Engineering an antibody Fv against a Leptospira lipoprotein

A surface that mixes hydrophobic and polar groups poses a chemical problem: a binder must cover the greasy side chains without stranding nearby charges and hydrogen-bonding groups away from water. The site considered here, on a TIGR04452 family lipoprotein from Leptospira, is such a surface, built from helices and adjoining loops. All structures and effects on binding described below are inferred by computation, not observed in experiments.

Target sequence: MKHKIKIILFTIFINYCSITGYEGEKGSEVKKSLSELLISLALADNNTESNLIIVNIFLNRIEDKTYYREDPVADCKKRISYLFLRILDSNFTFQINCNLKAKGYFN

Starting Fv: VH: QVQLVQSGAEVKKPGASVKVSCKAFGYNFTVGLMHWVRQAPGQGLEWVGWIIPQVAITRYAQKFQGRVTMTRDTSISTAYMELSRLRSDDTAVYYCARNEAGLQSIVLAYWGQGTMVTVSS VL: DIQMTQSPSSVSASVGDRVTIACQASQSISNYLNWYQQRPGKAPQLLIYKASTLQSGVPSRFSGSGSGTDFTLTINSLQPEDFATYYCQQNSSYPLTFGGGTKLEIK

In silico complex, binder last:
Amino acid sequence: MKHKIKIILFTIFINYCSITGYEGEKGSEVKKSLSELLISLALADNNTESNLIIVNIFLNRIEDKTYYREDPVADCKKRISYLFLRILDSNFTFQINCNLKAKGYFN
Amino acid sequence: QVQLVQSGAEVKKPGASVKVSCKAFGYNFTVGLMHWVRQAPGQGLEWVGWIIPQVAITRYAQKFQGRVTMTRDTSISTAYMELSRLRSDDTAVYYCARNEAGLQSIVLAYWGQGTMVTVSS
Amino acid sequence: DIQMTQSPSSVSASVGDRVTIACQASQSISNYLNWYQQRPGKAPQLLIYKASTLQSGVPSRFSGSGSGTDFTLTINSLQPEDFATYYCQQNSSYPLTFGGGTKLEIK
Repeated sequence: MKHKIKIILFTIFINYCSITGYEGEKGSEVKKSLSELLISLALADNNTESNLIIVNIFLNRIEDKTYYREDPVADCKKRISYLFLRILDSNFTFQINCNLKAKGYFN
Repeated sequence: QVQLVQSGAEVKKPGASVKVSCKAFGYNFTVGLMHWVRQAPGQGLEWVGWIIPQVAITRYAQKFQGRVTMTRDTSISTAYMELSRLRSDDTAVYYCARNEAGLQSIVLAYWGQGTMVTVSS
Repeated sequence: DIQMTQSPSSVSASVGDRVTIACQASQSISNYLNWYQQRPGKAPQLLIYKASTLQSGVPSRFSGSGSGTDFTLTINSLQPEDFATYYCQQNSSYPLTFGGGTKLEIK
């Protein structure tokens, strides 16, 4: 029972990785989608110029041709979306706390 | 090309409500903010508030708090501003406005053509 | 709220003149000051942002200066098409606020 379940999960994992070859999001597309969220957030808060500098520094760490793991990208978008819930707070501090992971090739 | 197209002029009686629309073309409607600014005849410009179309979060100038409601419909790239309990001093041209693509600042670079709202008995 | 005081409320000048319009903020706004031109019956058009940066397509006869609380719009060689009302606007903090306007009459 458990052995068949592990074989099924292993087969699904192998096929997922093998079929696409470049599973993940290209850095240029990650940069585009994150910039759409971050620009809105930066423009909604006071100190827009400082916020846009922070956004630019963060986005420039993303390499256009590198592929990034999809789950960390989705988590990053979620963390940014939560900042919108706090943007009207008087003590809101604009910060970007995202841990993007470049996708490596299999050895 | 960015373009903002607003609904037509409205004549209202005191105590009524008005809802102005602003349809966006030529950019991703969910990126950035949509601002609303009004101008009474022969007067200056007055910021009413903004909406973040992505999440429908709003901020209003204190003067309008409790009487203004800003909404949007992302499926048709349209923002709305509704002003209730109208009085004669709400007579104004109402503009929607947003930042220019590529400018990342609170700069009202693109403006709708304006919607005249007249409140008279 | 940051109050913006604009002076003069109107000015009459001849083609070729140099015209200066002042804008004062009730507290420091660094360089977060924009200038708009509004022709009769039209929506405002952005002229200058960040106190001194010309918007694309704006003639070089327009210039902006200032920082902190005191700002100036200058038209160095007045042209007939410059007949309009000019507004300053601060974007340091919400609510966004405008100056009262300066009506420029050509004569």

Numbering runs sequentially along each chain and follows no antibody convention. Binder residues carry the prefix H: (heavy chain) or L: (light chain), and residues without a prefix belong to the target. The site lies mainly in two stretches, Glu36 to Leu52 and Ser81 to Asp89. Each step makes one edit to the working design, the best variant so far, and is compared with it.

Step 1. Judged against the starting design, the H:T30Y variant has a firmer predicted hold on the target. In CDR-H1, H:Thr30 only grazes Ser40, whereas the tyrosine lies against Glu36. The larger ring probably reaches helix surface that threonine cannot. Contacts also form elsewhere and may contribute: H:Trp50 meets Phe84, H:Val55 meets Leu37, and H:Arg59 hydrogen-bonds to the Phe84 backbone. This variant becomes the working design.

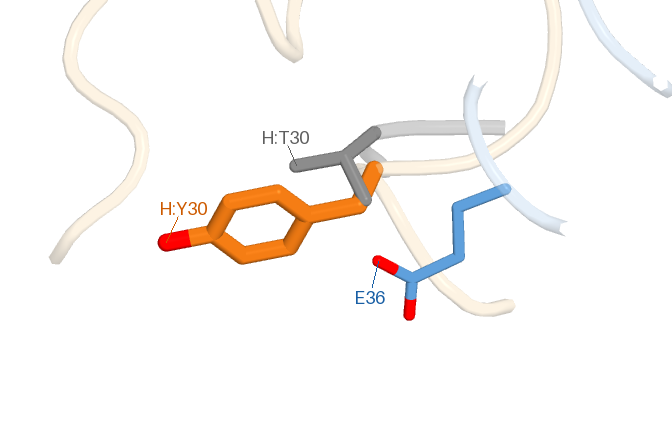
H:T30Y beside Glu36, with the earlier binder overlaid on the new pose, the old side chain in gray, the new one in orange and the target in blue. Each close-up shows one of several predicted models, with close polar atoms joined by dashes; a bond that most other predictions lack is treated as absent in the text.

Step 2. After H:Y30L, predicted binding deteriorates. The tyrosine's contact with Glu36 disappears, and the leucine instead hydrogen-bonds to Ser40 through its backbone. The binder shifts, gaining contacts with Leu43, Ala44 and Thr48 while H:Gln54 loses its hydrogen bonds and its own contact with Glu36. Since tyrosine outperforms both threonine and leucine, its long, flat side chain seems to matter more than hydrophobicity alone. H:Tyr30 stays.

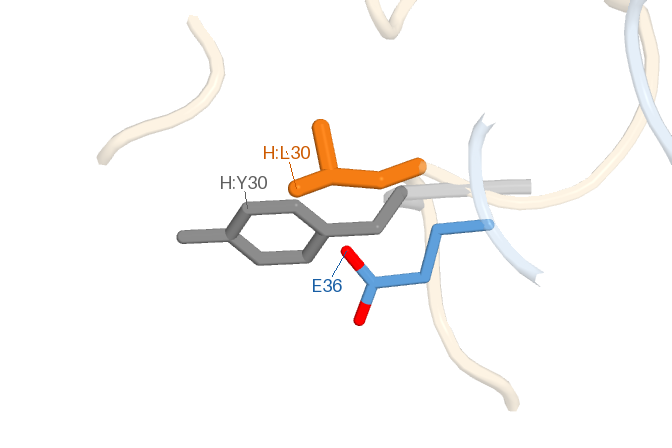
The H:Y30L edit, shown with Glu36.

Step 3. In the model, the H:S105L variant looks like a far worse binder than the working design. H:Ser105, in CDR-H3, hydrogen-bonds to the backbone of Asn46 in a target loop. The leucine variant cannot be placed reliably on the target, so its contacts are unknown. Leucine lacks the hydroxyl and may also be too bulky to sit against the loop. The serine is retained.

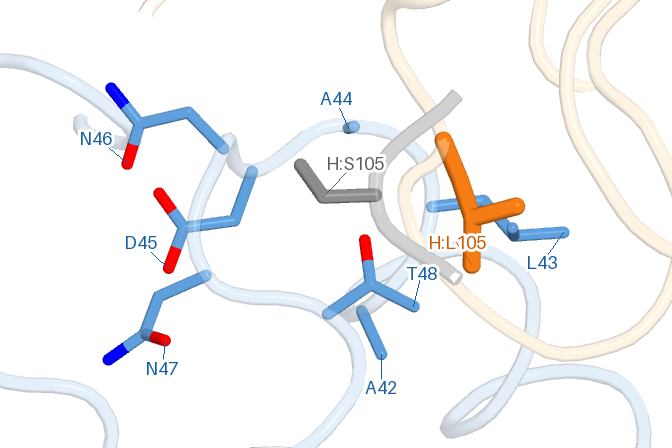
The H:S105L variant overlaid on the earlier pose, with target residues Ala42 through Thr48.

Step 4. H:Q54N gives a better binder, by prediction. In CDR-H2, H:Gln54 hydrogen-bonds to the backbones of Ser33 and Leu37 and rests against Glu36 and Leu37. Asparagine, one methylene shorter, keeps only the packing against Leu37, and H:Leu103 loses touch with Leu52. These losses do not explain the gain, although a shorter side chain may cost less to hold in place. The edit is carried forward.

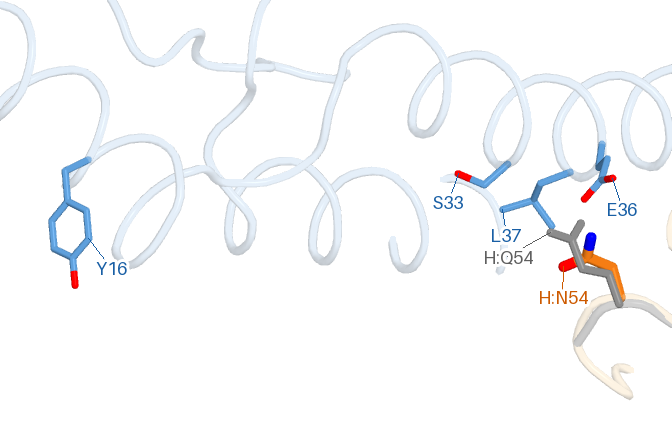
H:Q54N among Tyr16, Ser33, Glu36 and Leu37.

Step 5. According to the prediction, L:Y32S makes the binder much worse at holding the target. In the working design, L:Tyr32 of CDR-L1 leans on Asn46, while serine finds no lasting contact. The heavy chain also loses packing against Leu37, Ser81 and Phe84. The ring therefore seems to brace the target loop in a way that helps seat the whole Fv. The edit is discarded.

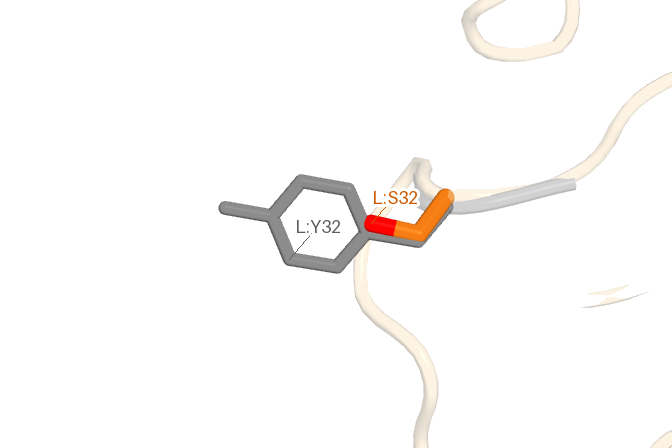
L:Y32S, with the earlier binder superimposed on the new pose.

Step 6. Compared with the working design, the H:S105R variant has a far looser modelled hold. The serine's hydrogen bond to the Asn46 backbone gives way to glancing contacts with Leu43, Asn46 and Thr48. The H:Tyr30 backbone gains a bond to Ser40, but H:Trp50 leaves Phe84 and H:Asn99 loses its bond to the Leu43 backbone. Arginine can donate hydrogen bonds yet fares badly, as leucine does, which suggests that this position needs a side chain that is small as well as polar. H:Ser105 remains.

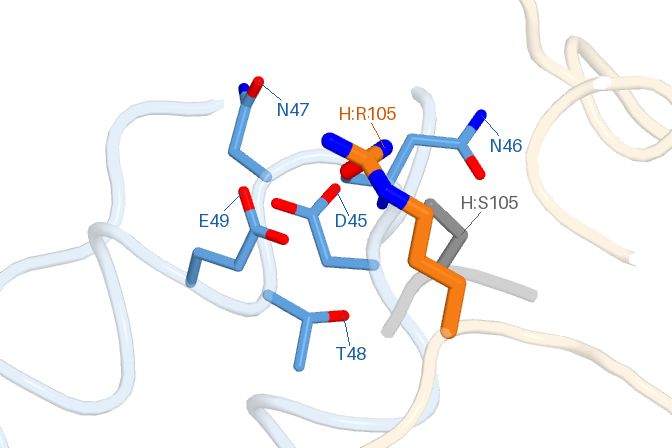
H:S105R alongside target residues Asp45 through Glu49.

Step 7. With L:K50Y, computed binding deteriorates sharply. L:Lys50, in CDR-L2, forms a salt bridge with Glu49, whereas the neutral tyrosine makes no stable contact. Other binder residues lose contacts with Ala44, Asp45 and Phe84. The charge pair probably anchors this side of the interface, a role that added aromatic surface cannot fill. The lysine is kept.

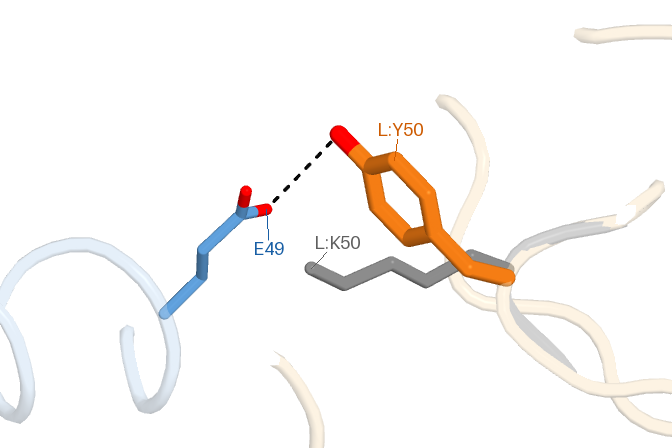
L:K50Y and Glu49, with the earlier binder overlaid on the new pose.

Step 8. The H:R59Y variant looks, in the prediction, like a worse binder than the working design. H:Arg59 of CDR-H2 hydrogen-bonds to the Ile87 backbone and forms a salt bridge with Asp89. Tyrosine exchanges both for packing against Leu88, while other heavy-chain contacts with Leu37, Phe84 and Leu88 lapse. A ring appears to be poor compensation for a guanidinium group that can serve both a carbonyl and a carboxylate. The working design is unchanged.

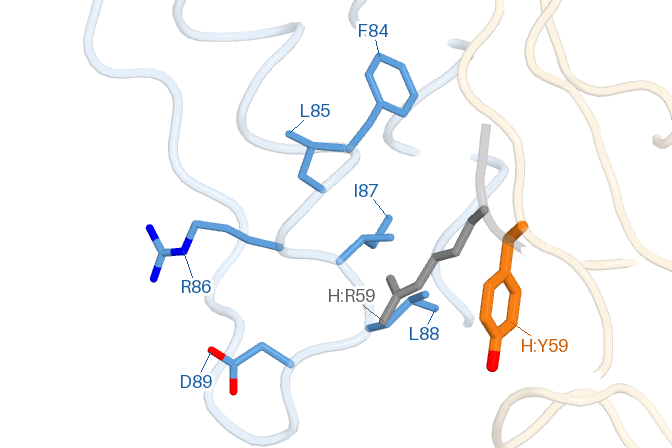
H:R59Y beside target residues Phe84 through Asp89.

Step 9. L:Y94F yields a worse predicted binder. In CDR-L3, L:Tyr94 hydrogen-bonds to the Ala44 backbone and lies against Leu88. Phenylalanine loses that bond but touches both Ile87 and Leu88. H:Trp50 also picks up Ile87, while H:Leu33 and H:Asn99 lose contacts with Leu43. Because the edit removes only a hydroxyl, that group's tie to the target backbone is likely worth more than the extra packing. The tyrosine stays.

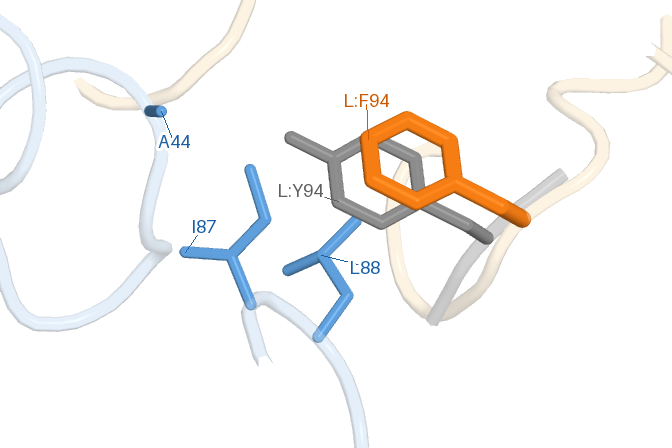
L:Y94F with Ala44, Ile87 and Leu88.

Step 10. The model indicates that H:I52V makes the binder better at holding the target. Both isoleucine and valine at this CDR-H2 position press against Phe84, and the variant adds a hydrogen bond from the H:Tyr30 backbone to Ser40. Trimming one carbon may let the neighbouring loops settle more comfortably while preserving the hydrophobic contact. H:Val52 joins the working design.

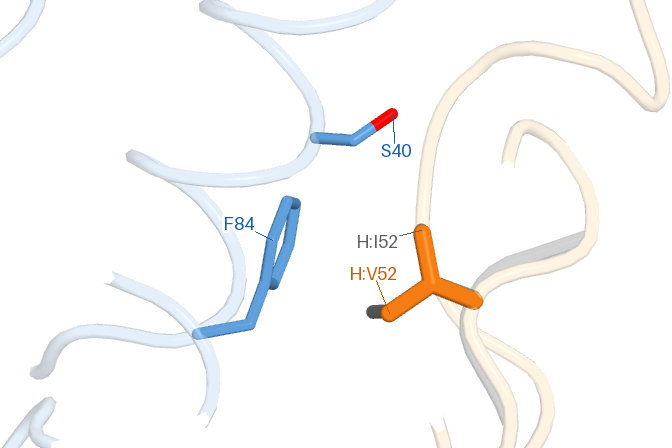
H:I52V with Ser40 and Phe84.

Step 11. Set against the working design, the H:W50V variant's computed hold is far looser. H:Trp50, also in CDR-H2, rests against Phe84, but valine keeps no steady contact with the target. H:Arg59 loses its bond to the Phe84 backbone, and both H:Leu33 and H:Asn99 come away from Leu43. Although valine suffices at H:52, position H:50 seems to need the reach and breadth of the indole. The tryptophan is retained.

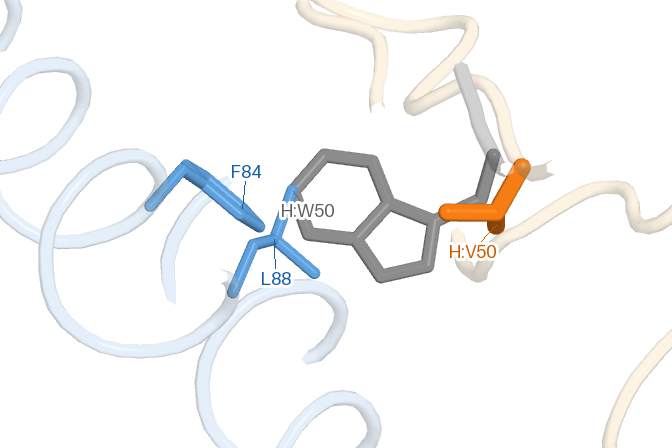
H:W50V with Phe84 and Leu88.

Step 12. After H:L103Y, predicted binding remains comparable. H:Leu103, in CDR-H3, lies against Glu49, whereas tyrosine has no persistent partner. This packing apparently contributes little, unlike the salt bridge that L:Lys50 makes to the same glutamate in step 7. The edit is not carried forward.

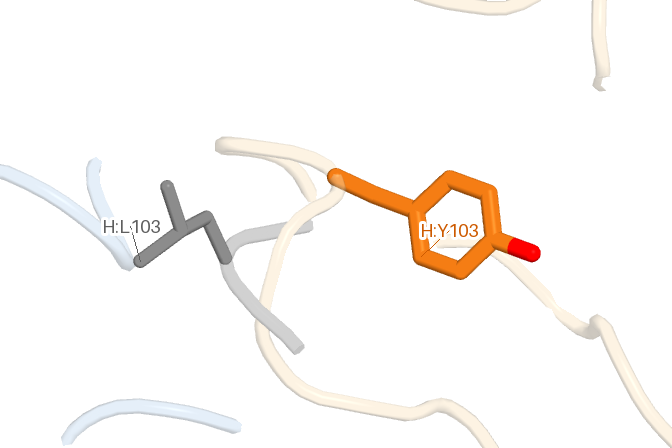
L-to-Y edit H:L103Y, with the earlier binder superimposed on the new pose.

Step 13. As modelled, the H:N99A variant looks like neither a better nor a worse binder than the working design. H:Asn99 of CDR-H3 touches Leu43. Alanine gives up that contact, and L:Tyr94 loses one with Ile87. Tolerance of this truncation suggests that the amide is dispensable, even though it sits at the interface. With nothing gained, the asparagine stays.

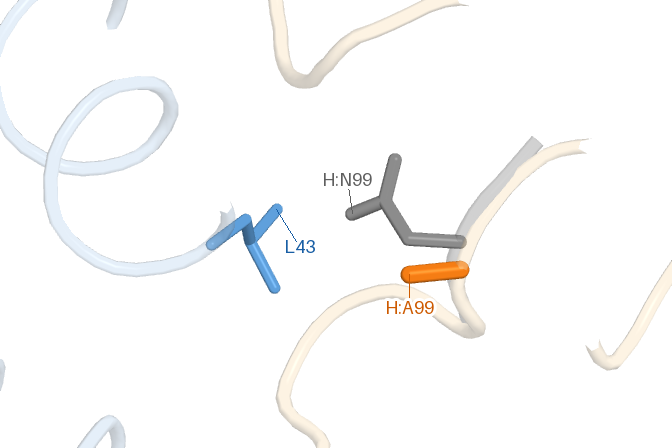
H:N99A beside Leu43.

Step 14. H:R59M produces a binder that is expected to be worse. In the working design, H:Arg59 bonds to the backbones of Phe84 and Ile87 and pairs with Asp89. Methionine merely brushes Phe84, and H:Ile57 loses contact with Leu85. Methionine is long and flexible but uncharged, so this result and step 8 together point to arginine's charge and hydrogen bonding as its useful features. The edit is discarded.

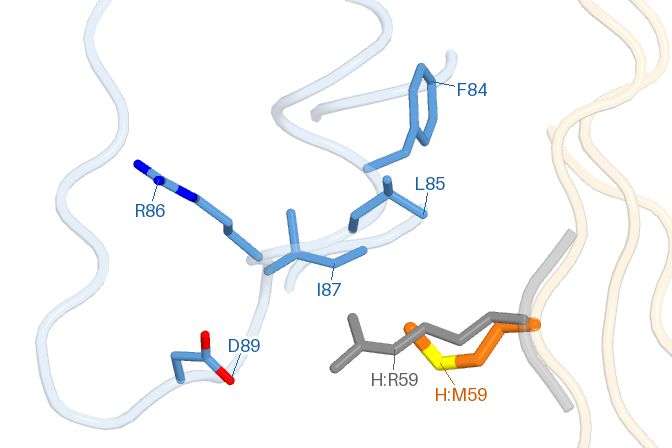
H:R59M with Phe84, Leu85, Arg86, Ile87 and Asp89.

Step 15. According to the prediction, L:S92R makes the binder no better or worse at holding the target. Serine and arginine at this CDR-L3 position both only skim Asn46 and Leu88, and L:Tyr94 again loses Ile87 without evident cost. The new charge finds no acidic partner, which may be why it adds nothing. The serine is kept.

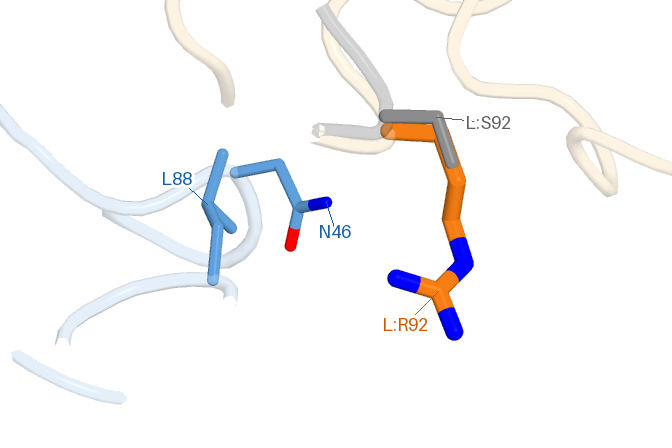
L:S92R with Asn46 and Leu88.

The best design overall combines H:T30Y, H:Q54N and H:I52V. It is predicted to bind far better than the starting Fv, and its interface is modelled with confidence.

Final Fv: VH: QVQLVQSGAEVKKPGASVKVSCKAFGYNFYVGLMHWVRQAPGQGLEWVGWIVPNVAITRYAQKFQGRVTMTRDTSISTAYMELSRLRSDDTAVYYCARNEAGLQSIVLAYWGQGTMVTVSS VL: DIQMTQSPSSVSASVGDRVTIACQASQSISNYLNWYQQRPGKAPQLLIYKASTLQSGVPSRFSGSGSGTDFTLTINSLQPEDFATYYCQQNSSYPLTFGGGTKLEIK

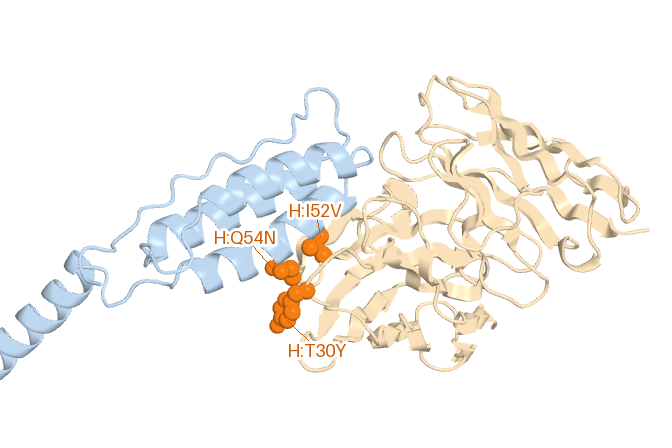
The whole final complex, with the target in pale blue, the binder in pale orange and the side chains that differ from the start as orange spheres.

Against this target, the predictions favor aromatic side chains at several supporting positions: H:Tyr30 on Glu36, H:Trp50 on Phe84, L:Tyr32 on Asn46, and L:Tyr94 on Leu88 with its hydroxyl bonded to the Ala44 backbone. They favor positive charge where there is an acidic partner, with H:Arg59 facing Asp89 and L:Lys50 near Glu49, although the latter salt bridge does not appear among the final model's contacts. Compact residues are preferred elsewhere: serine at H:105 against the Asn46 backbone, valine at H:52 against Phe84, and asparagine at H:54 against Leu37. Positions H:99, H:103 and L:92 each tolerate the one replacement tried. The changes to avoid, on these predictions, are adding bulk at H:105, replacing the supporting rings with smaller side chains, removing the L:Tyr94 hydroxyl, and neutralizing H:Arg59 or L:Lys50.